# Nanobody variants against carbon monoxide dehydrogenase

The surface covered by the nanobody was a largely nonpolar patch of helices, with adjoining loops and a strand, on carbon monoxide dehydrogenase from unclassified Acidobacteriota (the sequence may be a single domain). Every structure and binding effect described here was predicted by computation, not measured.

Target sequence: MNLSGTYQLKIPRQQVWEALNDPEVLRQCTPGCKEMRPTGDDSYDVLMEVGVGSVKGRYTGKIQISDRVPGEQYKLAVTGKGSAGFVNAEGLIQLIEEGDETRIEYSGQAHVGGPVAGVGQRIMEGAAKFIVGQFFKGVEAAVLQAPEDSESGLA

Starting nanobody: QVQLQESGGGLVQAGGSLRLSCAASGGTSGIFLMAWFRQAPGKAREFAAGILLNDDITDYEDSVKGRFTISRDNAKNTMYLQMNSLKPEDTAVYYCAALRFDKNVGYGKPGFERYWGKGTQVTVSS

Backbone model:
């Protein structure tokens, strides 16, 4: 499955870059993420939950970031597995400066297996695009909330 | 909580038609995907048709493509499956499913919630 898309963020590129390299922003903005534990400088183990009440699906996964060009681009690799199946995805994330805003361009591939692979490819691609979109909207919201504590020192 | 209620199942002769409905109620804000799955006797539950609610993109399992049409009515929070040219192999329990995104699940963290209906029986006689 090939995935590509663009997102416009009303945030300067440097701030988007800093947010995407902030593990707390990643944890807060990743839908369904219950835990995100660093396993290296650019890698994480994640625990995800999907469901309501006593009917919950648990998924475990790994996130690896590589090939950074600071402020401009990086590669992302994601693996996940649970009762509904597995996913292996990799892609390139590019940040394009457009005045005071940033256009995100992403392109990549995902391989999906197990029971979830039985859904139609158009639906799976659309759902993936929706999920990626919600992530970036969350990142934008987190930056625009202006985390004043990050600038504070001991007074 | 989202609740999904299927209706419209029943017994029909081969070549006939049925229209299934799935009414969603409760906290339906944030549902972005709805789908029909079906489970034939002795088989796993399988995807039949789905619809993305933000842009009405639809998809179908190959064996139903051209015979089944998924649609929705946003005003009633209801999804439909029009099943034409029914075959005996379409006999199954049909389940409505929904996937909801909530930006504040679990004390302000974004998350997904998946819901299933109880199913409605469709039986196609030869």
């Amino acid at each position: 499955m090939n995935l590509s898309g663009t997102y416009q963020l009303k945030i300067p590129r440097q701030q988007v870059w800093e947010a995407l390299n902030d593990p707390e922003v990643l944890r807060q903005c990743t839908p369904g993420c219950k835990e995100m534990r660093p396993t290296g400088d650019d890698s994480y183990d994640v625990l995800m939950e999907v469901g309501v009440g006593s009917v919950k699906g648990r998924y475990t996964g790994k996130i690896q970031i590589s090939d950074r060009v600071p402020g401009e681009q990086y590669k992302l690799a994601v693996t996940g597995k649970g009762s509904a199946g597995f996913v292996n995805a990799e892609g390139l994330i590019q940040l394009i400066e457009e005045g005071d805003e940033t256009r995100i361009e992403y392109s990549g591939q995902a391989h999906v297996g197990g029971p979830v692979a039985g859904v139609g490819q158009r639906i799976m691609e659309g759902a993936a695009k929706f999920i990626v979109g919600q992530f970036f909207k969350g990142v934008e919201a987190a930056v625009l909330q202006a985390p004043e504590d990050s600038e504070s020192g001991l007074a | 909580q989202v609740q999904l209620q299927e209706s419209g199942g029943g017994l029909v002769q081969a070549g006939g038609s049925l229209r299934l409905s799935c009414a969603a109620s409760g906290g339906t804000s944030g549902i972005f995907l709805m789908a029909w799955f079906r489970q034939a006797p002795g088989k796993a539950r399988e995807f039949a048709a789905g619809i993305l609610l933000n842009d009405d993109i639809t998809d179908y399992e190959d064996s139903v493509k051209g015979r089944f049409t998924i649609s929705r009515d946003n005003a009633k929070n209801t999804m439909y499956l029009q099943m034409n040219s029914l075959k005996p192999e379409d006999t199954a329990v049909y389940y409505c499913a929904a996937l909801r995104f909530d930006k504040n699940v679990g004390y302000g963290k974004p998350g997904f919630e998946r819901y299933w209906g109880k199913g409605t029986q469709v039986t196609v006689s030869s």

Numbering runs sequentially along each chain, without an antibody scheme. At the start, the binder's CDR1 and CDR2 lay against the target helix bearing Arg122, Ile123 and Phe130, while CDR3 reached target Pro31 and Val52. Each variant mutated the running best, initially the starting nanobody, and was compared with it.

## 1. Phe32His/Asn54Glu

Phe32His/Asn54Glu ranked far worse. In CDR1, Phe32 had rested against target Ala127 and Phe130, whereas Asn54 in CDR2 had no lasting contact. The variant could not be placed reliably. A polar histidine may suit that greasy patch poorly, though the mutations were not separated.

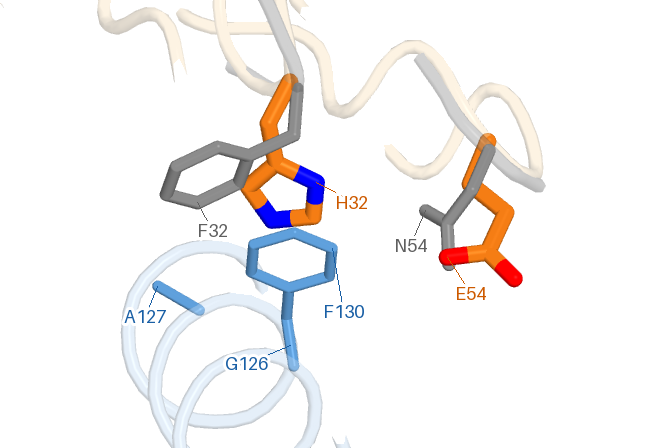
Phe32His/Asn54Glu near target Gly126, Ala127 and Phe130, with old side chains gray, new ones orange and target residues blue. Throughout, dashed lines are the polar contacts of just the one model drawn; only those that persist from model to model count as bonds in the text.

## 2. Asp56Gly

Asp56Gly left computed binding essentially unchanged and was not kept. Neither residue at this CDR2 position engaged the target consistently, so the carboxylate seemed dispensable.

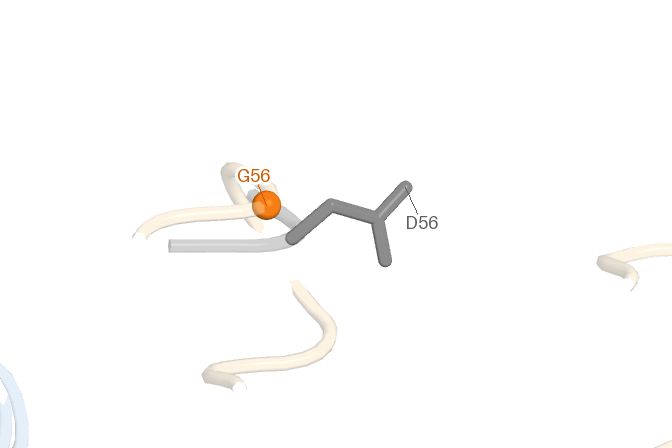
Asp56Gly, with no target residue near enough to draw.

## 3. Phe101Lys/Pro110Phe

With Phe101Lys/Pro110Phe, computed binding fell sharply. In CDR3, Phe101 had lain against target Pro31, Phe130 and Gln134. Pro110 had fitted against target Cys29 and Pro31, with a backbone hydrogen bond to Gly32. No dependable pose emerged, perhaps because a charge replaced a nonpolar ring, a bulky ring replaced a compact one, or both.

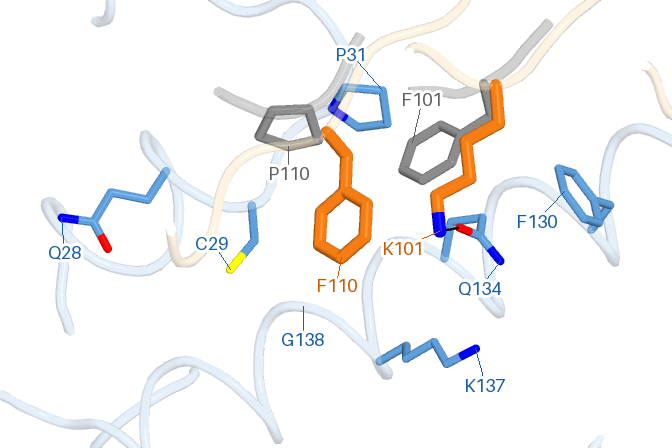
Phe101Lys/Pro110Phe near target Cys29, Pro31, Phe130 and Gln134.

## 4. Leu33Ile/Lys109Gly

Leu33Ile/Lys109Gly ranked level with the running best, which stayed. Isoleucine preserved the CDR1 contact with target Ile123. In CDR3, glycine removed a positive charge near target Arg27 and only grazed Gln28. Relieving that possible repulsion brought no net gain in this pairing.

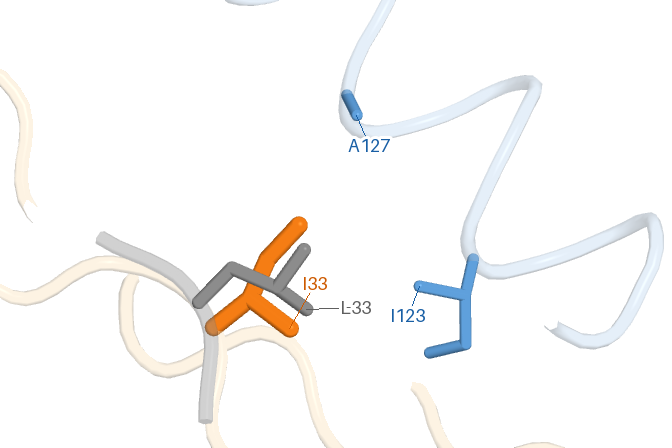
Leu33Ile beside target Ile123 and Ala127.

## 5. Leu99Gln/Tyr115Glu

Leu99Gln/Tyr115Glu was less likely to bind, by the model. CDR3 position 99 had no regular target contact either way. Tyr115 had leaned on target Val52, but glutamate did not, and binder Glu113 also left that valine. Reduced cover of a nonpolar side chain may have contributed.

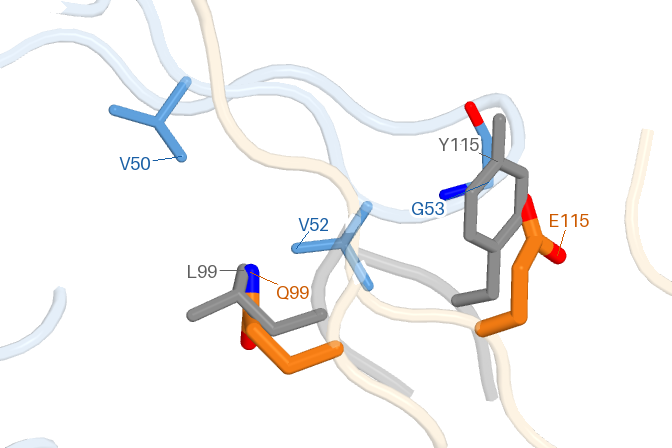
Leu99Gln/Tyr115Glu with target Val50, Val52 and Gly53.

## 6. Gly111Ser

Gly111Ser made no appreciable difference to the ranking and was not adopted. Both residues merely brushed target Pro31 and Gly32, suggesting that this CDR3 position had room for a small side chain but gained nothing from it.

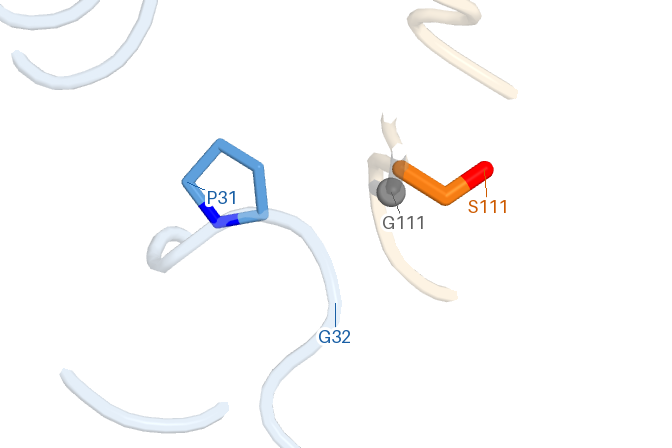
Gly111Ser beside target Pro31 and Gly32.

## 7. Phe32Tyr/Leu52Tyr

For Phe32Tyr/Leu52Tyr, computed binding dropped steeply. Phe32 had covered target Ala127 and Phe130, and Leu52 in CDR2 had sat against target Ile123 and Gly126. The model found no trustworthy arrangement. The added hydroxyls, or the bulk at position 52, may not have fitted this close, nonpolar helix face.

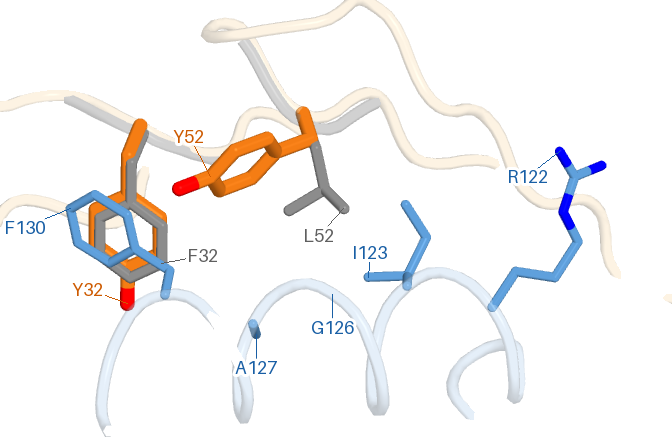
Phe32Tyr/Leu52Tyr laid onto the earlier pose, with target Ile123, Gly126, Ala127 and Phe130.

## 8. Phe101Tyr/Arg114Asp

Phe101Tyr/Arg114Asp ranked worse. Tyrosine retained the contacts with target Pro31, Phe130 and Gln134. In CDR3, Arg114 had skimmed target Gly51, and aspartate instead formed a salt bridge with target Lys56, while binder Glu113 lost Val52. The new charge pair was not enough, and the contacts did not single out a cause.

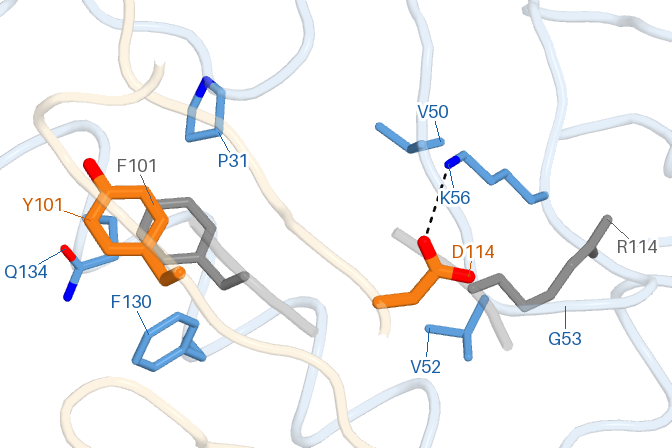
Phe101Tyr/Arg114Asp with target Pro31, Val52, Lys56, Phe130 and Gln134.

## 9. Lys109Tyr/Pro110Val

Lys109Tyr/Pro110Val was much less likely to bind, by the model. Tyrosine removed the charge near target Arg27 but found no partner. Valine gave up proline's contacts, including the backbone bond to target Gly32, and met Val50 instead. The binder shifted, and its Phe112 left target Pro31, suggesting that proline had helped position CDR3.

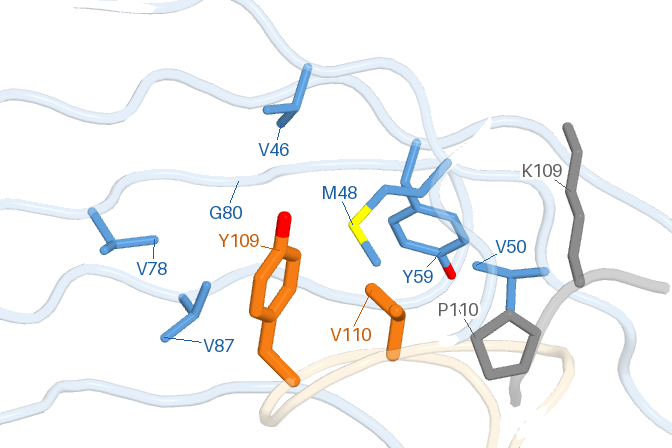
Lys109Tyr/Pro110Val with target Met48, Val50 and Tyr59, the old binder laid onto the new pose.

## 10. Gly50Phe/Pro110Ile

Gly50Phe/Pro110Ile lowered computed binding. Gly50 in CDR2 had only just reached target Ile123; phenylalanine met Gly126 in a different pose. Ile110 lay against target Pro31 and Gly32, with backbone bonds to Glu49 and Gly51 replacing the one to Gly32. These new contacts apparently did not compensate for the original fit.

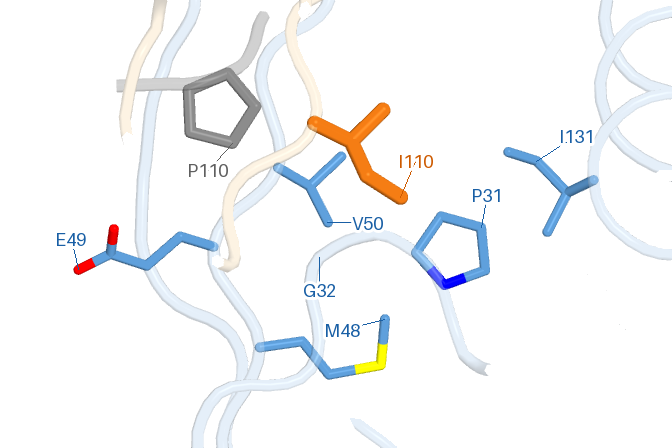
Pro110Ile with target Pro31, Gly32 and Glu49, the old binder laid onto the new pose.

## 11. Leu52Asp/Gly111Met

Leu52Asp/Gly111Met ranked below the running best. The binder took another pose, with aspartate trading leucine's contacts at target Ile123 and Gly126 for a salt bridge to Lys129. Met111 grazed target Gly51 and Val52 rather than Pro31 and Gly32. A charge pair seemed a poor substitute for nonpolar contact, although methionine's bulk could also have mattered.

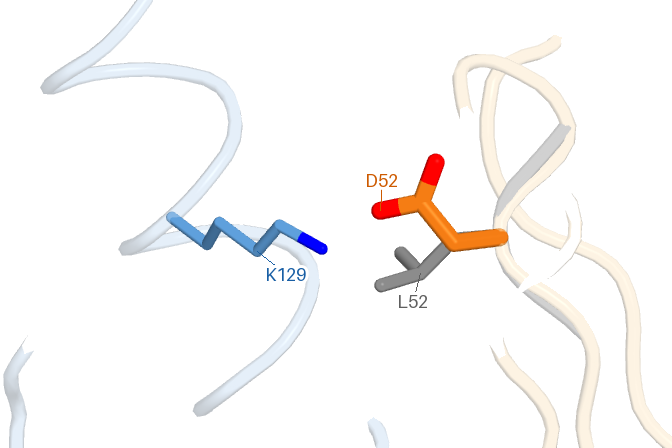
Leu52Asp with target Lys129, the old binder laid onto the new pose.

## 12. Lys103Arg/Arg114Leu

Lys103Arg/Arg114Leu raised computed binding and became the running best. In CDR3, Lys103 had lacked a stable contact, and arginine came near target Lys137, a like charge that offered no obvious benefit. Leu114 lightly touched target Val50 and Val52 as well as Gly51. Leucine plausibly suited these valines better than arginine had, but neither mutation was tested alone.

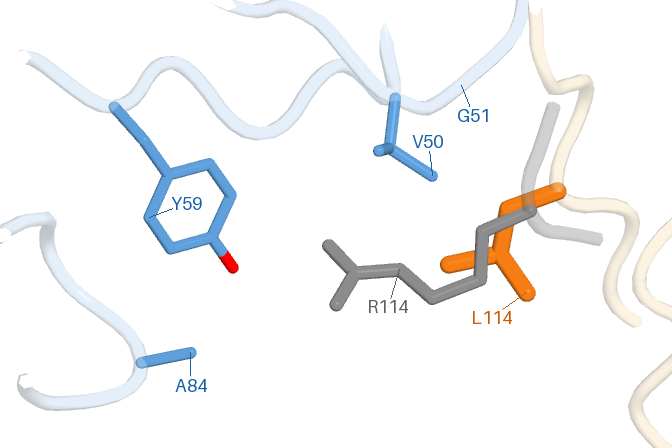
Arg114Leu with target Val50, Gly51, Tyr59 and Ala84.

## 13. Phe112Gly/Tyr115Gly

Phe112Gly/Tyr115Gly ranked far worse. In CDR3, Phe112 had nestled against target Pro31 and Ile131, with a backbone bond to Gly51; glycine kept only glancing contacts. Position 115 lost target Val52, the pose moved, and binder Pro110 came off Pro31. Removing both rings probably cost nonpolar contact and loosened the loop.

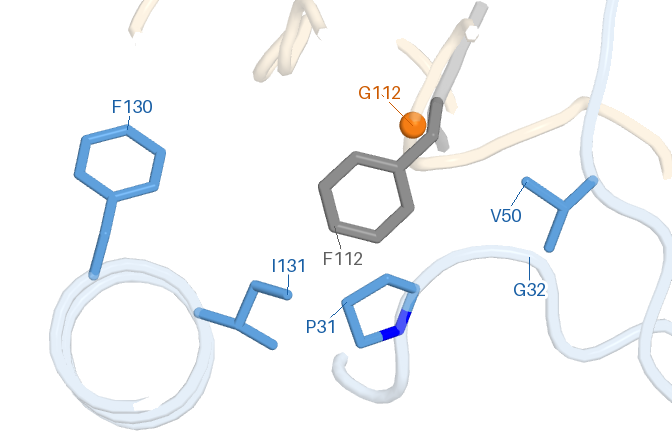
Phe112Gly with target Pro31, Val50, Phe130 and Ile131.

## 14. Gly50Phe/Leu114His

Under Gly50Phe/Leu114His, computed binding went down. Phe50 met target Arg122, Ile123 and Gly126, while histidine lost leucine's light contacts with target Val50, Gly51 and Val52. As in variant 10, the pose changed, hinting that a ring at binder position 50 did not fit the original arrangement.

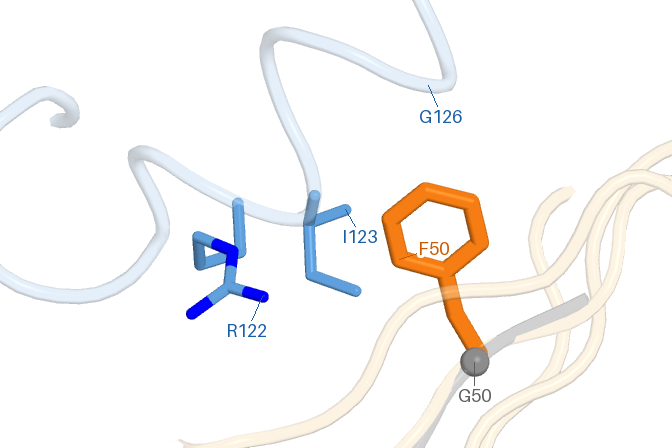
Gly50Phe with target Arg122, Ile123 and Gly126, the old binder laid onto the new pose.

## 15. Ile57Phe/Glu113Gly

Ile57Phe/Glu113Gly was less likely to bind, by the model. In CDR2, phenylalanine added target Ile123 to the existing Arg122 contact, and binder Leu52 gained Ala127, but binder Thr58 lost its backbone hydrogen bond to Arg122. Gly113 in CDR3 no longer reached target Val52. The broken bond or a more flexible CDR3 may have outweighed the gains.

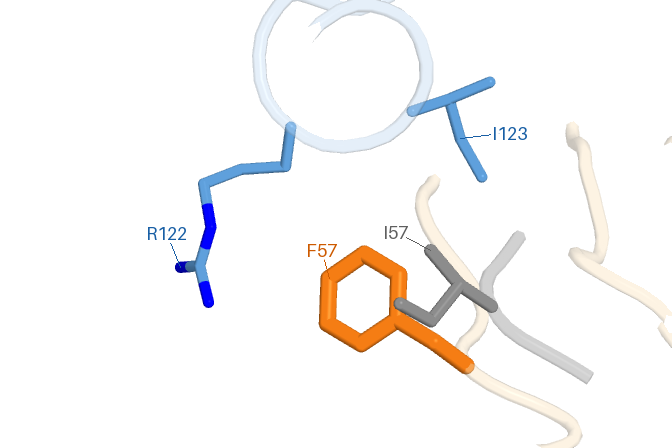
Ile57Phe beside target Arg122 and Ile123.

## 16. Glu113Asn

Glu113Asn ranked better and was carried forward. Glutamate had lain against target Val52, whereas asparagine only brushed Gly51, so that valine contact was evidently not essential. Removing a charge from beside a nonpolar surface may have helped.

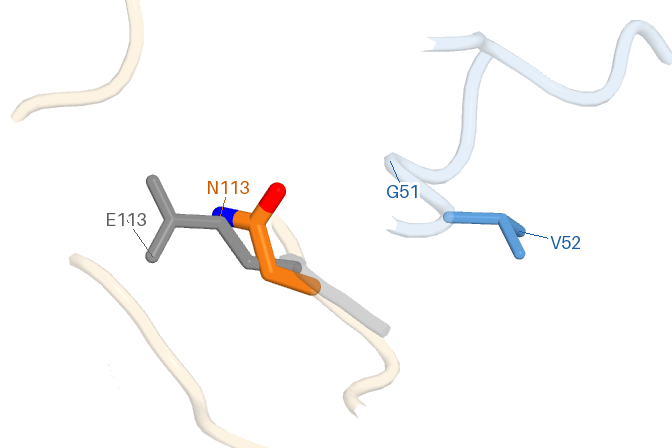
Glu113Asn beside target Gly51 and Val52.

## 17. Phe32Leu/Leu33Ile

With Phe32Leu/Leu33Ile, computed binding declined. Leu32 kept target Phe130 but lost Ala127. Ile33 still met target Ile123, though binder Leu52 no longer did. Since Leu33Ile had been tolerated in variant 4, the missing ring at position 32 was the likelier cause.

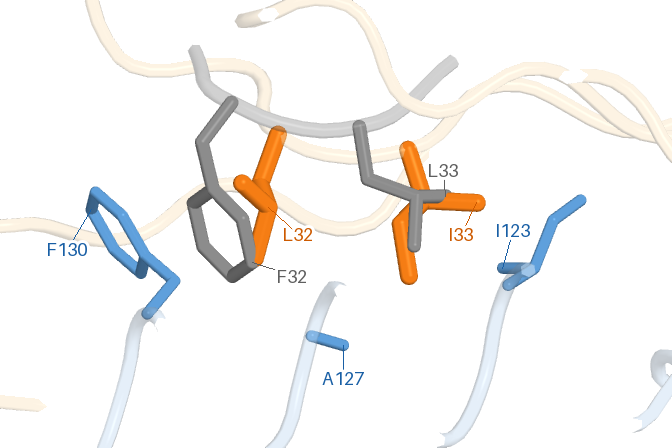
Phe32Leu/Leu33Ile with target Ile123, Ala127 and Phe130.

## 18. Asn54Asp/Asp102Tyr

Asn54Asp/Asp102Tyr was more likely to bind, by the model, and became the running best. Neither position 54 in CDR2 nor 102 in CDR3 held a lasting target contact before or after, so the contacts did not explain the gain.

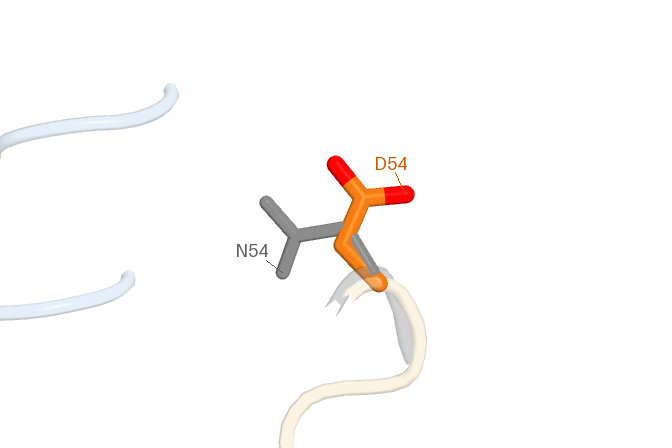
Asn54Asp, with no target residue within drawing range.

## The resulting design

Variant 18 was the best overall, carrying Asn54Asp/Asp102Tyr/Lys103Arg/Glu113Asn/Arg114Leu. It ranked far better than the start, with a confidently predicted interface. Binder Arg103 now hydrogen-bonded to target Gln134, and Leu114 lay against target Val52, with backbone bonds to Gly51 and Gly53.

Final sequence: QVQLQESGGGLVQAGGSLRLSCAASGGTSGIFLMAWFRQAPGKAREFAAGILLDDDITDYEDSVKGRFTISRDNAKNTMYLQMNSLKPEDTAVYYCAALRFYRNVGYGKPGFNLYWGKGTQVTVSS

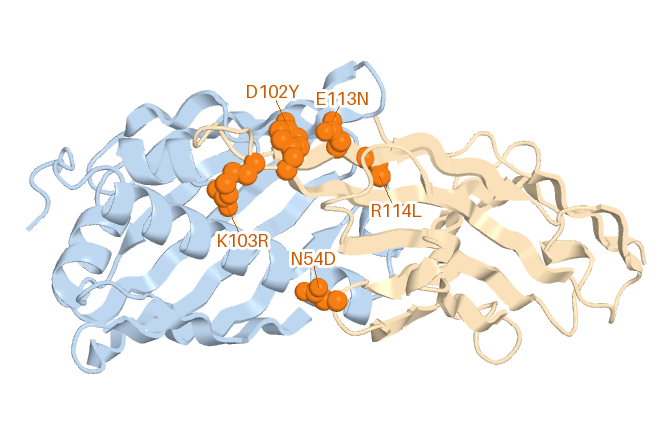
The final complex, with the target pale blue, the binder pale orange and side chains differing from the start as orange spheres.

## What this target wants from a binder

The predictions favored nonpolar side chains on the target helix: binder Phe32 on Ala127 and Phe130, leucine or isoleucine at 33 on Ile123, and Leu52 on Ile123 and Gly126. Binder Thr58 and Asp59, never mutated, supplied hydrogen bonds around target Gln121 and Arg122, while framework Phe47 covered Val119.

In CDR3, they favored Phe101, Pro110 and Phe112 around target Pro31, and neutral Asn113 and nonpolar Leu114 near the target's Gly51 and Val52, with Arg103 reaching Gln134.

Most evidence came from paired mutations, but it argued against replacing those rings or Tyr115, adding bulk at binder positions 50 and 57, or making position 52 larger or charged. Both variants that gained a salt bridge ranked worse; the predictions favored preserving the nonpolar fit and its backbone hydrogen bonds.